The target is a small secreted protein from Pseudomonadota, possibly one domain of a longer chain, and the binder is a 115-residue nanobody. The site is an exposed β-strand near the target's N-terminus, together with the surface beside it. All structures and outcomes here are computed, with effects on binding estimated from modelled interfaces rather than measured.

Target sequence: MTMMVKDPGTRIDFEIDWAAAYPDGQAIVASAWAVVPDEEGGLSIAGSAHDLTQATVTLATGVAGHVYRVTNRVTMSDGQIDERSVAVRVEER

Starting nanobody: EVQLVESGGGLVQAGESLRLSCAASGSISRFDLLGWYRQPPGKQREGVAAILPFSIKAYAESVKGRFAISKANAKNTVYLQMNSLRPEDTAVYYCKVAMDGEEYWGQGTQVTVSS

Predicted complex (target, then binder):
Amino acid sequence: MTMMVKDPGTRIDFEIDWAAAYPDGQAIVASAWAVVPDEEGGLSIAGSAHDLTQATVTLATGVAGHVYRVTNRVTMSDGQIDERSVAVRVEER
Amino acid sequence: EVQLVESGGGLVQAGESLRLSCAASGSISRFDLLGWYRQPPGKQREGVAAILPFSIKAYAESVKGRFAISKANAKNTVYLQMNSLRPEDTAVYYCKVAMDGEEYWGQGTQVTVSS
Repeated sequence: MTMMVKDPGTRIDFEIDWAAAYPDGQAIVASAWAVVPDEEGGLSIAGSAHDLTQATVTLATGVAGHVYRVTNRVTMSDGQIDERSVAVRVEER
Repeated sequence: EVQLVESGGGLVQAGESLRLSCAASGSISRFDLLGWYRQPPGKQREGVAAILPFSIKAYAESVKGRFAISKANAKNTVYLQMNSLRPEDTAVYYCKVAMDGEEYWGQGTQVTVSS
């Protein structure tokens, strides 16, 4: 499991290039992001977007010492549903 | 055991570009994380950019749109392209490779951006 470390007071952006997994040119038609656990003061989604090939999220906040799973769930133009997740550990600097 | 050697740092003026390189002594085609971190003067080390498995990249918001991380597996090298440099980007930049449950760090390369 891949783990990123984030300070509570900063923001971090993730980019997922879905085109690398879909060489036949399938495009993203829907993109959703989720953070678990959902808790007060926890890691939150400050913004998200996608285009035909990439999905992005900006993450903010988070409780120091806690680990969160951030998941992107996409629907592709051929109807496939796919997910990728990243672990984020929040630490005071 | 993997050894990492950073290069490409230096003194530049604000608005200029630099490209950092991190040459690994072994293959980086299998990895848990390939990344760049920096330590500004008088501050703790902070993450700048990372490549994660499955075509995921992460960036500190302060560098988003200006910096780009990439790699060349054939050269066992990780790159950080730094455009539109600002004085606050001044730091020692470190390369990190995580693989097989181990973390490896370079010795760092100094980047100084003058106004």

Residues are numbered sequentially along each chain, with no antibody scheme. The nanobody's CDR2 pairs with the target like an extra strand: Ser55, Lys57 and Tyr59, followed by framework Glu61, make backbone hydrogen bonds to the target's Asp17, Glu15, Asp13 and Arg11, respectively. Alongside, the binder's Ala50, Leu52, Ile56 and Ala58 meet a hydrophobic patch formed by the target's Met4, Ile12, Phe14, Ile16 and Val86. Each variant is compared with the parent sequence, the best design up to that point.

Y59W leaves predicted affinity essentially unchanged. Tryptophan keeps the tyrosine's backbone bond to the target's Asp13 and its packing on Glu15, so the bigger ring finds no new partner. Elsewhere, the binder's Leu52 loses touch with Met4 and its Glu61 gives up a salt bridge to Arg11. Tyrosine stays.

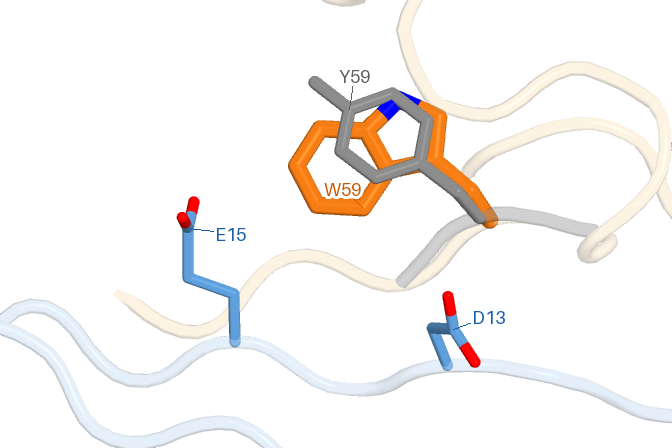
Y59W beside the target's Asp13 and Glu15, with the old side chain in gray, the new one in orange and target residues in blue. Throughout, dashed lines are the polar contacts of just the one model drawn; the discussion ignores those that don't recur across predictions.

With I56Y, the modelled interface deteriorates sharply. The binder's Ile56 rests against the target's Ile16 and Val86, whereas the tyrosine variant cannot be placed reliably at all. A long, rigid ring with a polar tip probably does not fit where the compact aliphatic side chain sits.

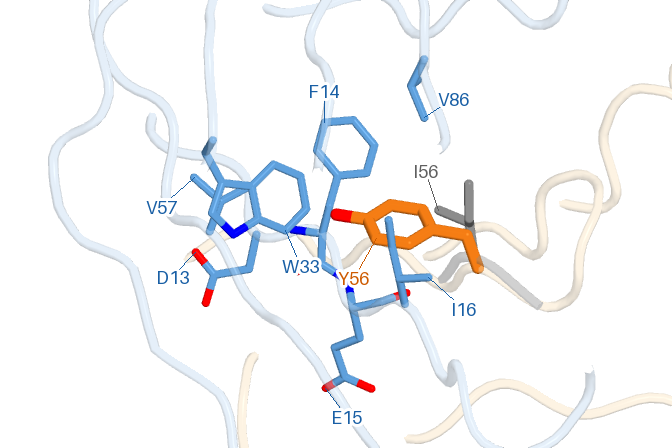
I56Y laid onto the parent's pose, among target residues that include Phe14, Ile16, Trp33 and Val86.

A50W gives a predicted gain. Alanine at this CDR2 position reaches only the target's Met4, while tryptophan covers both Met4 and Ile12, and the binder's Ala58 now touches Met4 as well. The indole seems to fill space over the hydrophobic patch that a methyl group leaves open. This variant becomes the parent sequence.

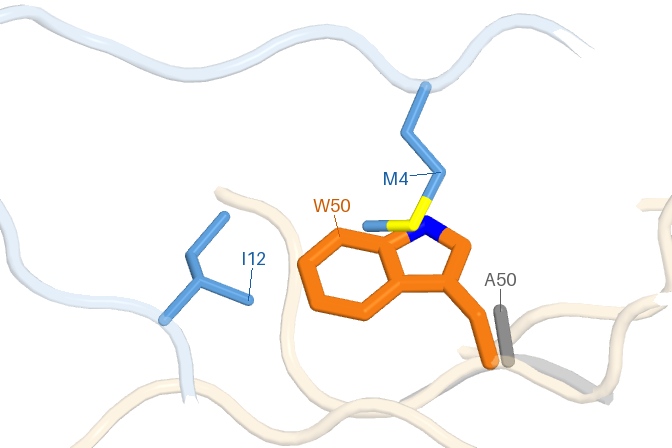
A50W next to the target's Met4 and Ile12.

The A58G variant is less likely to bind, by the model. The methyl group of the binder's Ala58 lies against the target's Met4 and Phe14, and glycine only grazes Asp13 and Phe14. The likely cost is that small piece of hydrophobic packing, perhaps with added flexibility in the paired strand.

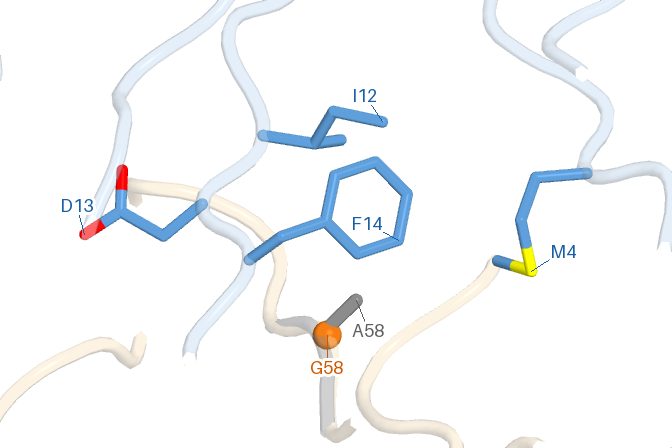
A58G with the target's Met4, Ile12, Asp13 and Phe14.

Predicted affinity decreases with S55K. Like serine, the lysine makes the backbone bond to the target's Asp17, but its side chain packs on Ala20 instead of Asp17. One might expect a salt bridge to the aspartate, yet none forms, so the charge appears to go unrewarded.

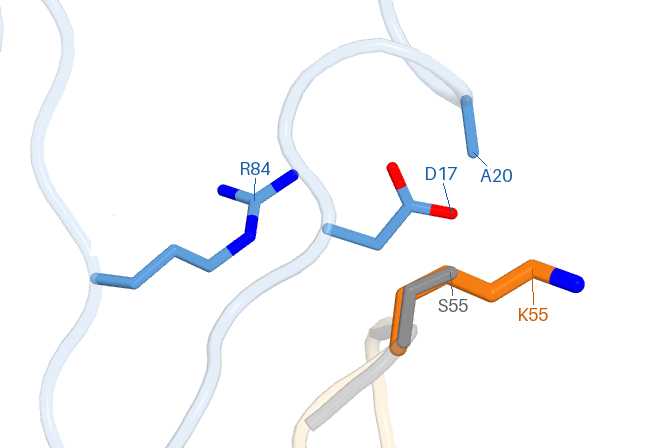
S55K near the target's Asp17, Ala20 and Arg84.

S55G, at the same position, brings a large predicted loss. Serine both bonds to and packs against the target's Asp17, but with glycine the model finds no convincing arrangement of the complex. Glycine can make backbone bonds too, so the trouble may be a looser CDR2 with no side chain to lean on the target.

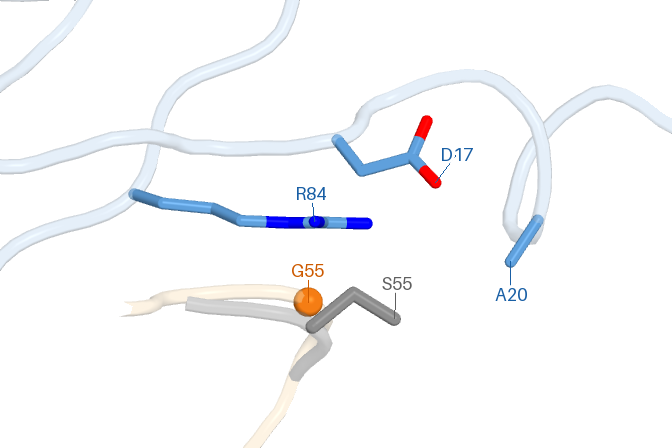
S55G with the target's Asp17, Ala20 and Arg84 around it.

For L52M, the modelled interaction is about as strong as before. The binder's Leu52 touches the target's Thr2, Met4, Phe14 and Val86, and methionine retains only the last two. A flexible hydrophobic side chain on Phe14 and Val86 is apparently enough, but it offers no advantage, and leucine is kept.

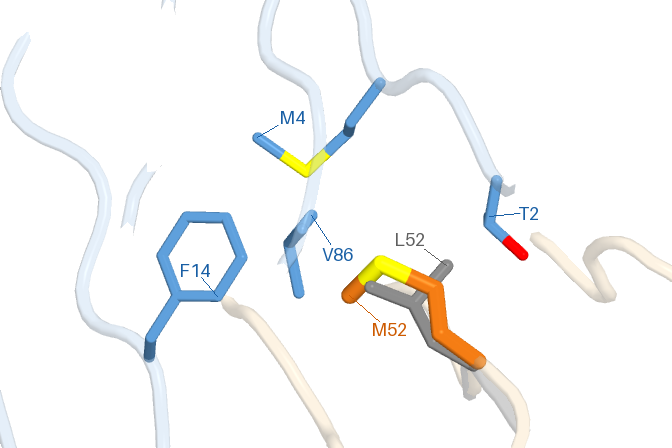
L52M among the target's Thr2, Met4, Phe14 and Val86.

A58L makes binding much less likely, by the model. Alanine sits against the target's Met4 and Phe14, and leucine in its place yields no trustworthy pose. Taken with the glycine result, this suggests a gap that takes a methyl group, where a larger side chain would push the paired strands apart.

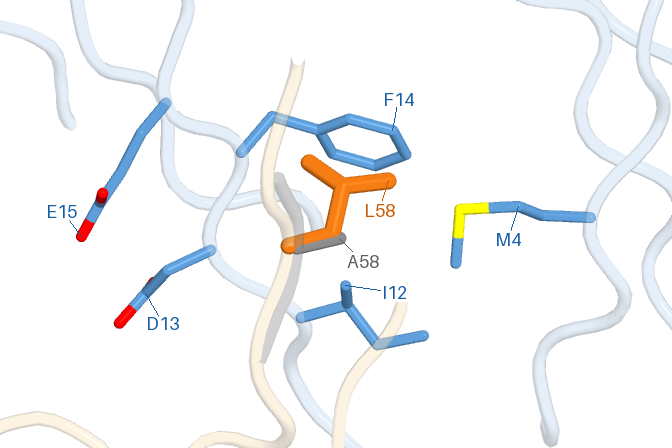
A58L superimposed on the parent's pose, with the target's Met4 and Ile12 through Glu15.

S55A is neutral for predicted affinity. Alanine reproduces both the backbone bond and the packing that serine makes with the target's Asp17. The hydroxyl therefore looks dispensable, and a single side-chain carbon seems enough to avoid what happens with glycine. The parent sequence is unchanged.

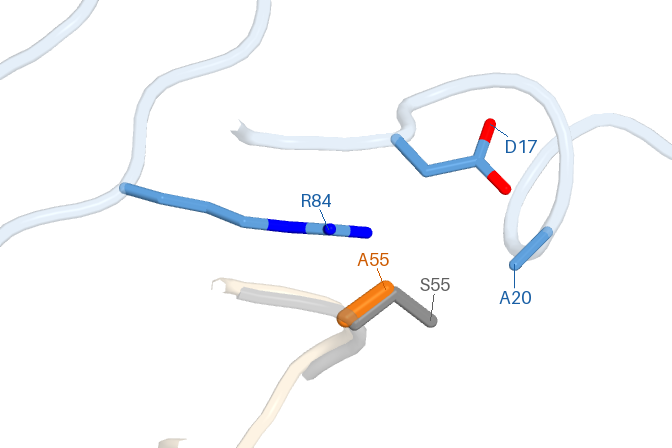
S55A beside the target's Asp17, Ala20 and Arg84.

With S55Y, the modelled interface improves. Tyrosine preserves both of serine's contacts with the target's Asp17 and extends to Ala20 and Ala21 in the adjoining helix. Those short side chains plausibly offer a flat ring a surface to lie on, and unlike lysine it gets there without leaving Asp17. The parent sequence now carries A50W/S55Y.

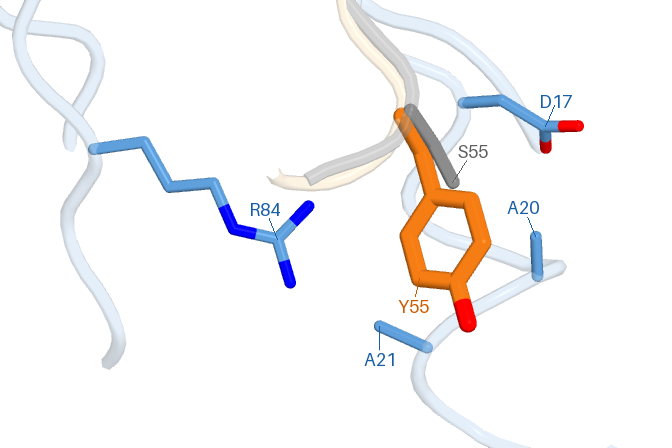
S55Y with the target's Asp17, Ala20, Ala21 and Arg84.

Predicted affinity decreases steeply with L52H. In the current parent, the binder's Leu52 lies on the target's Met4 and Val86, while the histidine variant has no dependable docked structure. Since methionine is tolerated, the imidazole's polarity or rigid shape is the likely mismatch with this greasy surface.

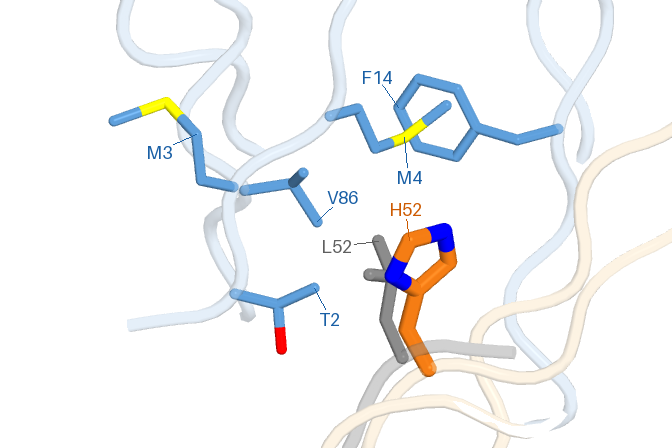
L52H near the target's Thr2, Met3, Met4, Phe14 and Val86.

K57R makes no appreciable difference to the modelled interaction. Lysine and arginine each hold the target's Glu15 through a backbone bond, and neither forms a salt bridge with it. Exchanging the side chain leaves that main-chain contact alone, and lysine remains.

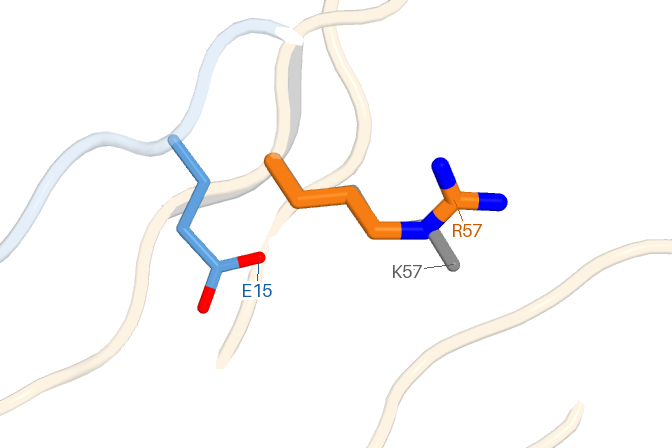
K57R opposite the target's Glu15.

The Y59H variant is about as likely to bind as its parent, by the model. Histidine keeps the backbone bond to the target's Asp13 but loses the tyrosine's packing on Glu15. With tyrosine, tryptophan and histidine all faring alike, ring packing here seems to contribute little.

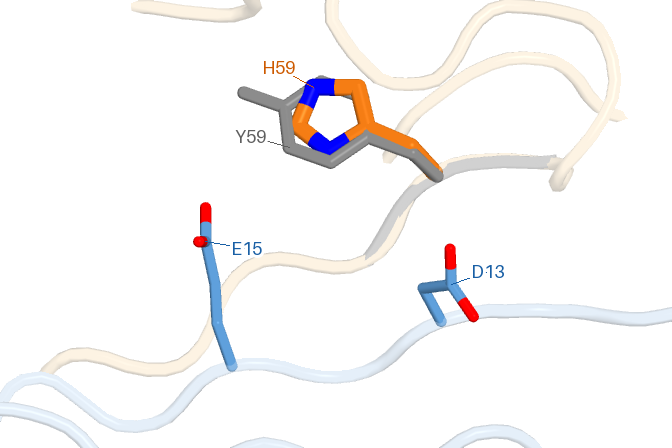
Y59H alongside the target's Asp13 and Glu15.

Y59R makes the modelled interaction stronger. Where tyrosine offers the backbone bond to the target's Asp13 and packing on Glu15, arginine keeps the bond, packs on both acids and forms a salt bridge with each. The binder's Lys57 also comes to rest against Glu15. The two carboxylates project from the same face of the strand, and a long cationic side chain can span them, which probably explains why arginine achieves what the rings do not. The parent sequence becomes A50W/S55Y/Y59R.

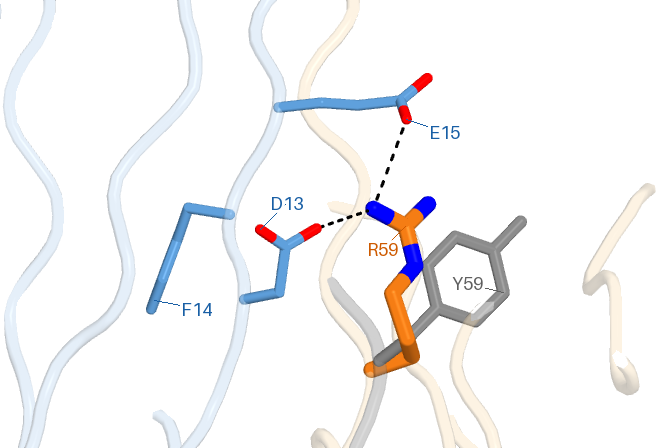
Y59R with the target's Asp13, Phe14 and Glu15.

L52S produces a large predicted loss. The binder's Leu52, here resting on the target's Phe14 and Val86, gives way to a serine that touches only Thr2 and hydrogen bonds to it. That new bond evidently does not pay for uncovering the hydrophobic patch, in keeping with the methionine and histidine results.

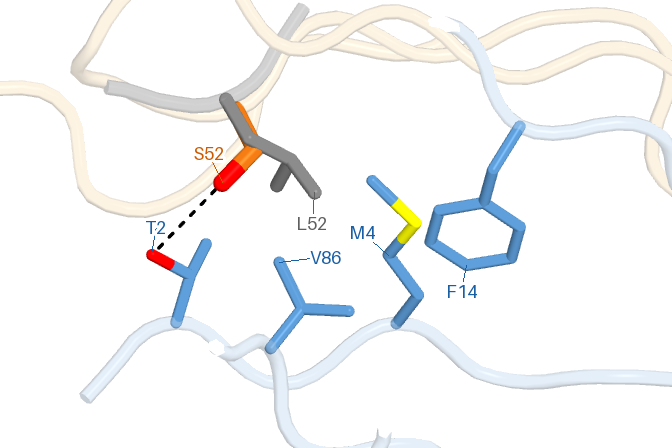
L52S among the target's Thr2, Met4, Phe14 and Val86.

The modelled interaction gets weaker with Y55V. Valine holds the backbone bond to the target's Asp17 and packs on Asp17 and Ala20, but falls short of Ala21, and the binder's Lys57 loses its packing on Glu15. The ring's broader coverage of the helix appears to matter, so tyrosine is retained.

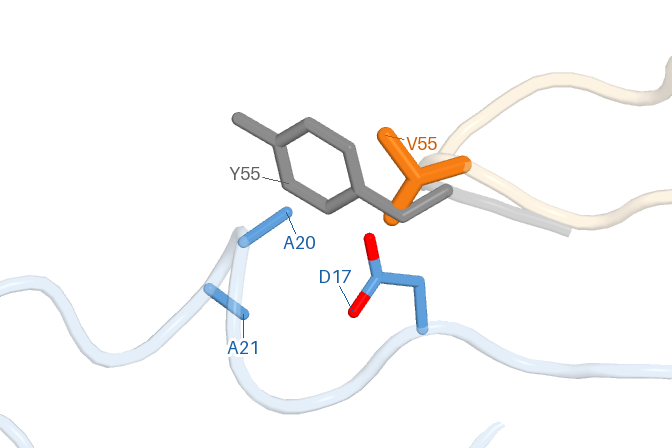
Y55V next to the target's Asp17, Ala20 and Ala21.

With the reversion W50A, the modelled interface deteriorates greatly. Alanine still touches the target's Met4 but no longer reaches Ile12, and the changes spread. The binder's Leu33 leaves Met4, its Gln44 loses a hydrogen bond to Arg93, and its Arg59 loses the salt bridge to Asp13, while its Glu61 ends up close to that same acid. Beyond its own packing, the tryptophan may help seat the whole nanobody.

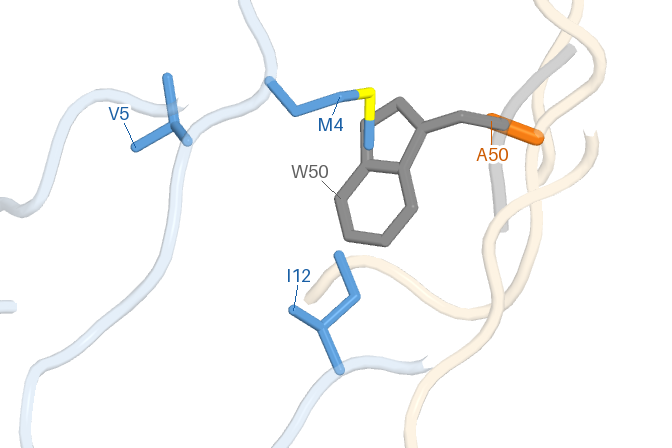
W50A with the target's Met4, Val5 and Ile12.

The best design overall is A50W/S55Y/Y59R. Its predicted affinity is far higher than that of the starting nanobody, and its interface is modelled with confidence.

Final nanobody: EVQLVESGGGLVQAGESLRLSCAASGSISRFDLLGWYRQPPGKQREGVAWILPFYIKARAESVKGRFAISKANAKNTVYLQMNSLRPEDTAVYYCKVAMDGEEYWGQGTQVTVSS

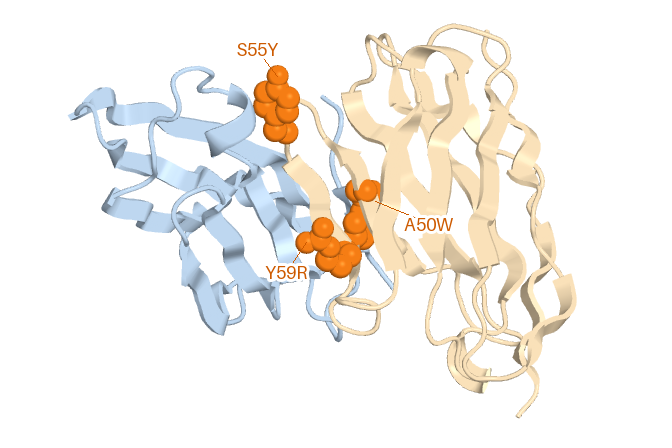
The final complex, with the target in pale blue, the binder in pale orange and the side chains that differ from the start as orange spheres.

For this target, the predictions favor a binder that pairs its backbone with the strand from Arg11 to Asp17, through positions 55, 57, 59 and 61, and matches each side chain to the surface beside it. Over the hydrophobic patch, they favor tryptophan at 50 for the target's Met4 and Ile12, leucine or methionine at 52 for Phe14 and Val86, isoleucine at 56 for Ile16 and Val86, and alanine at 58 against Phe14. Tyrosine at 55 does best at reaching from Asp17 onto Ala20 and Ala21. Arginine at 59 suits the acidic pair Asp13 and Glu15, while 57 accepts either lysine or arginine.

The changes to avoid, by the model, are polar residues at 52, bulkier side chains in the close quarters of 56 and 58, glycine at 55 or 58, lysine or valine in place of the ring at 55, and shrinking position 50 to alanine.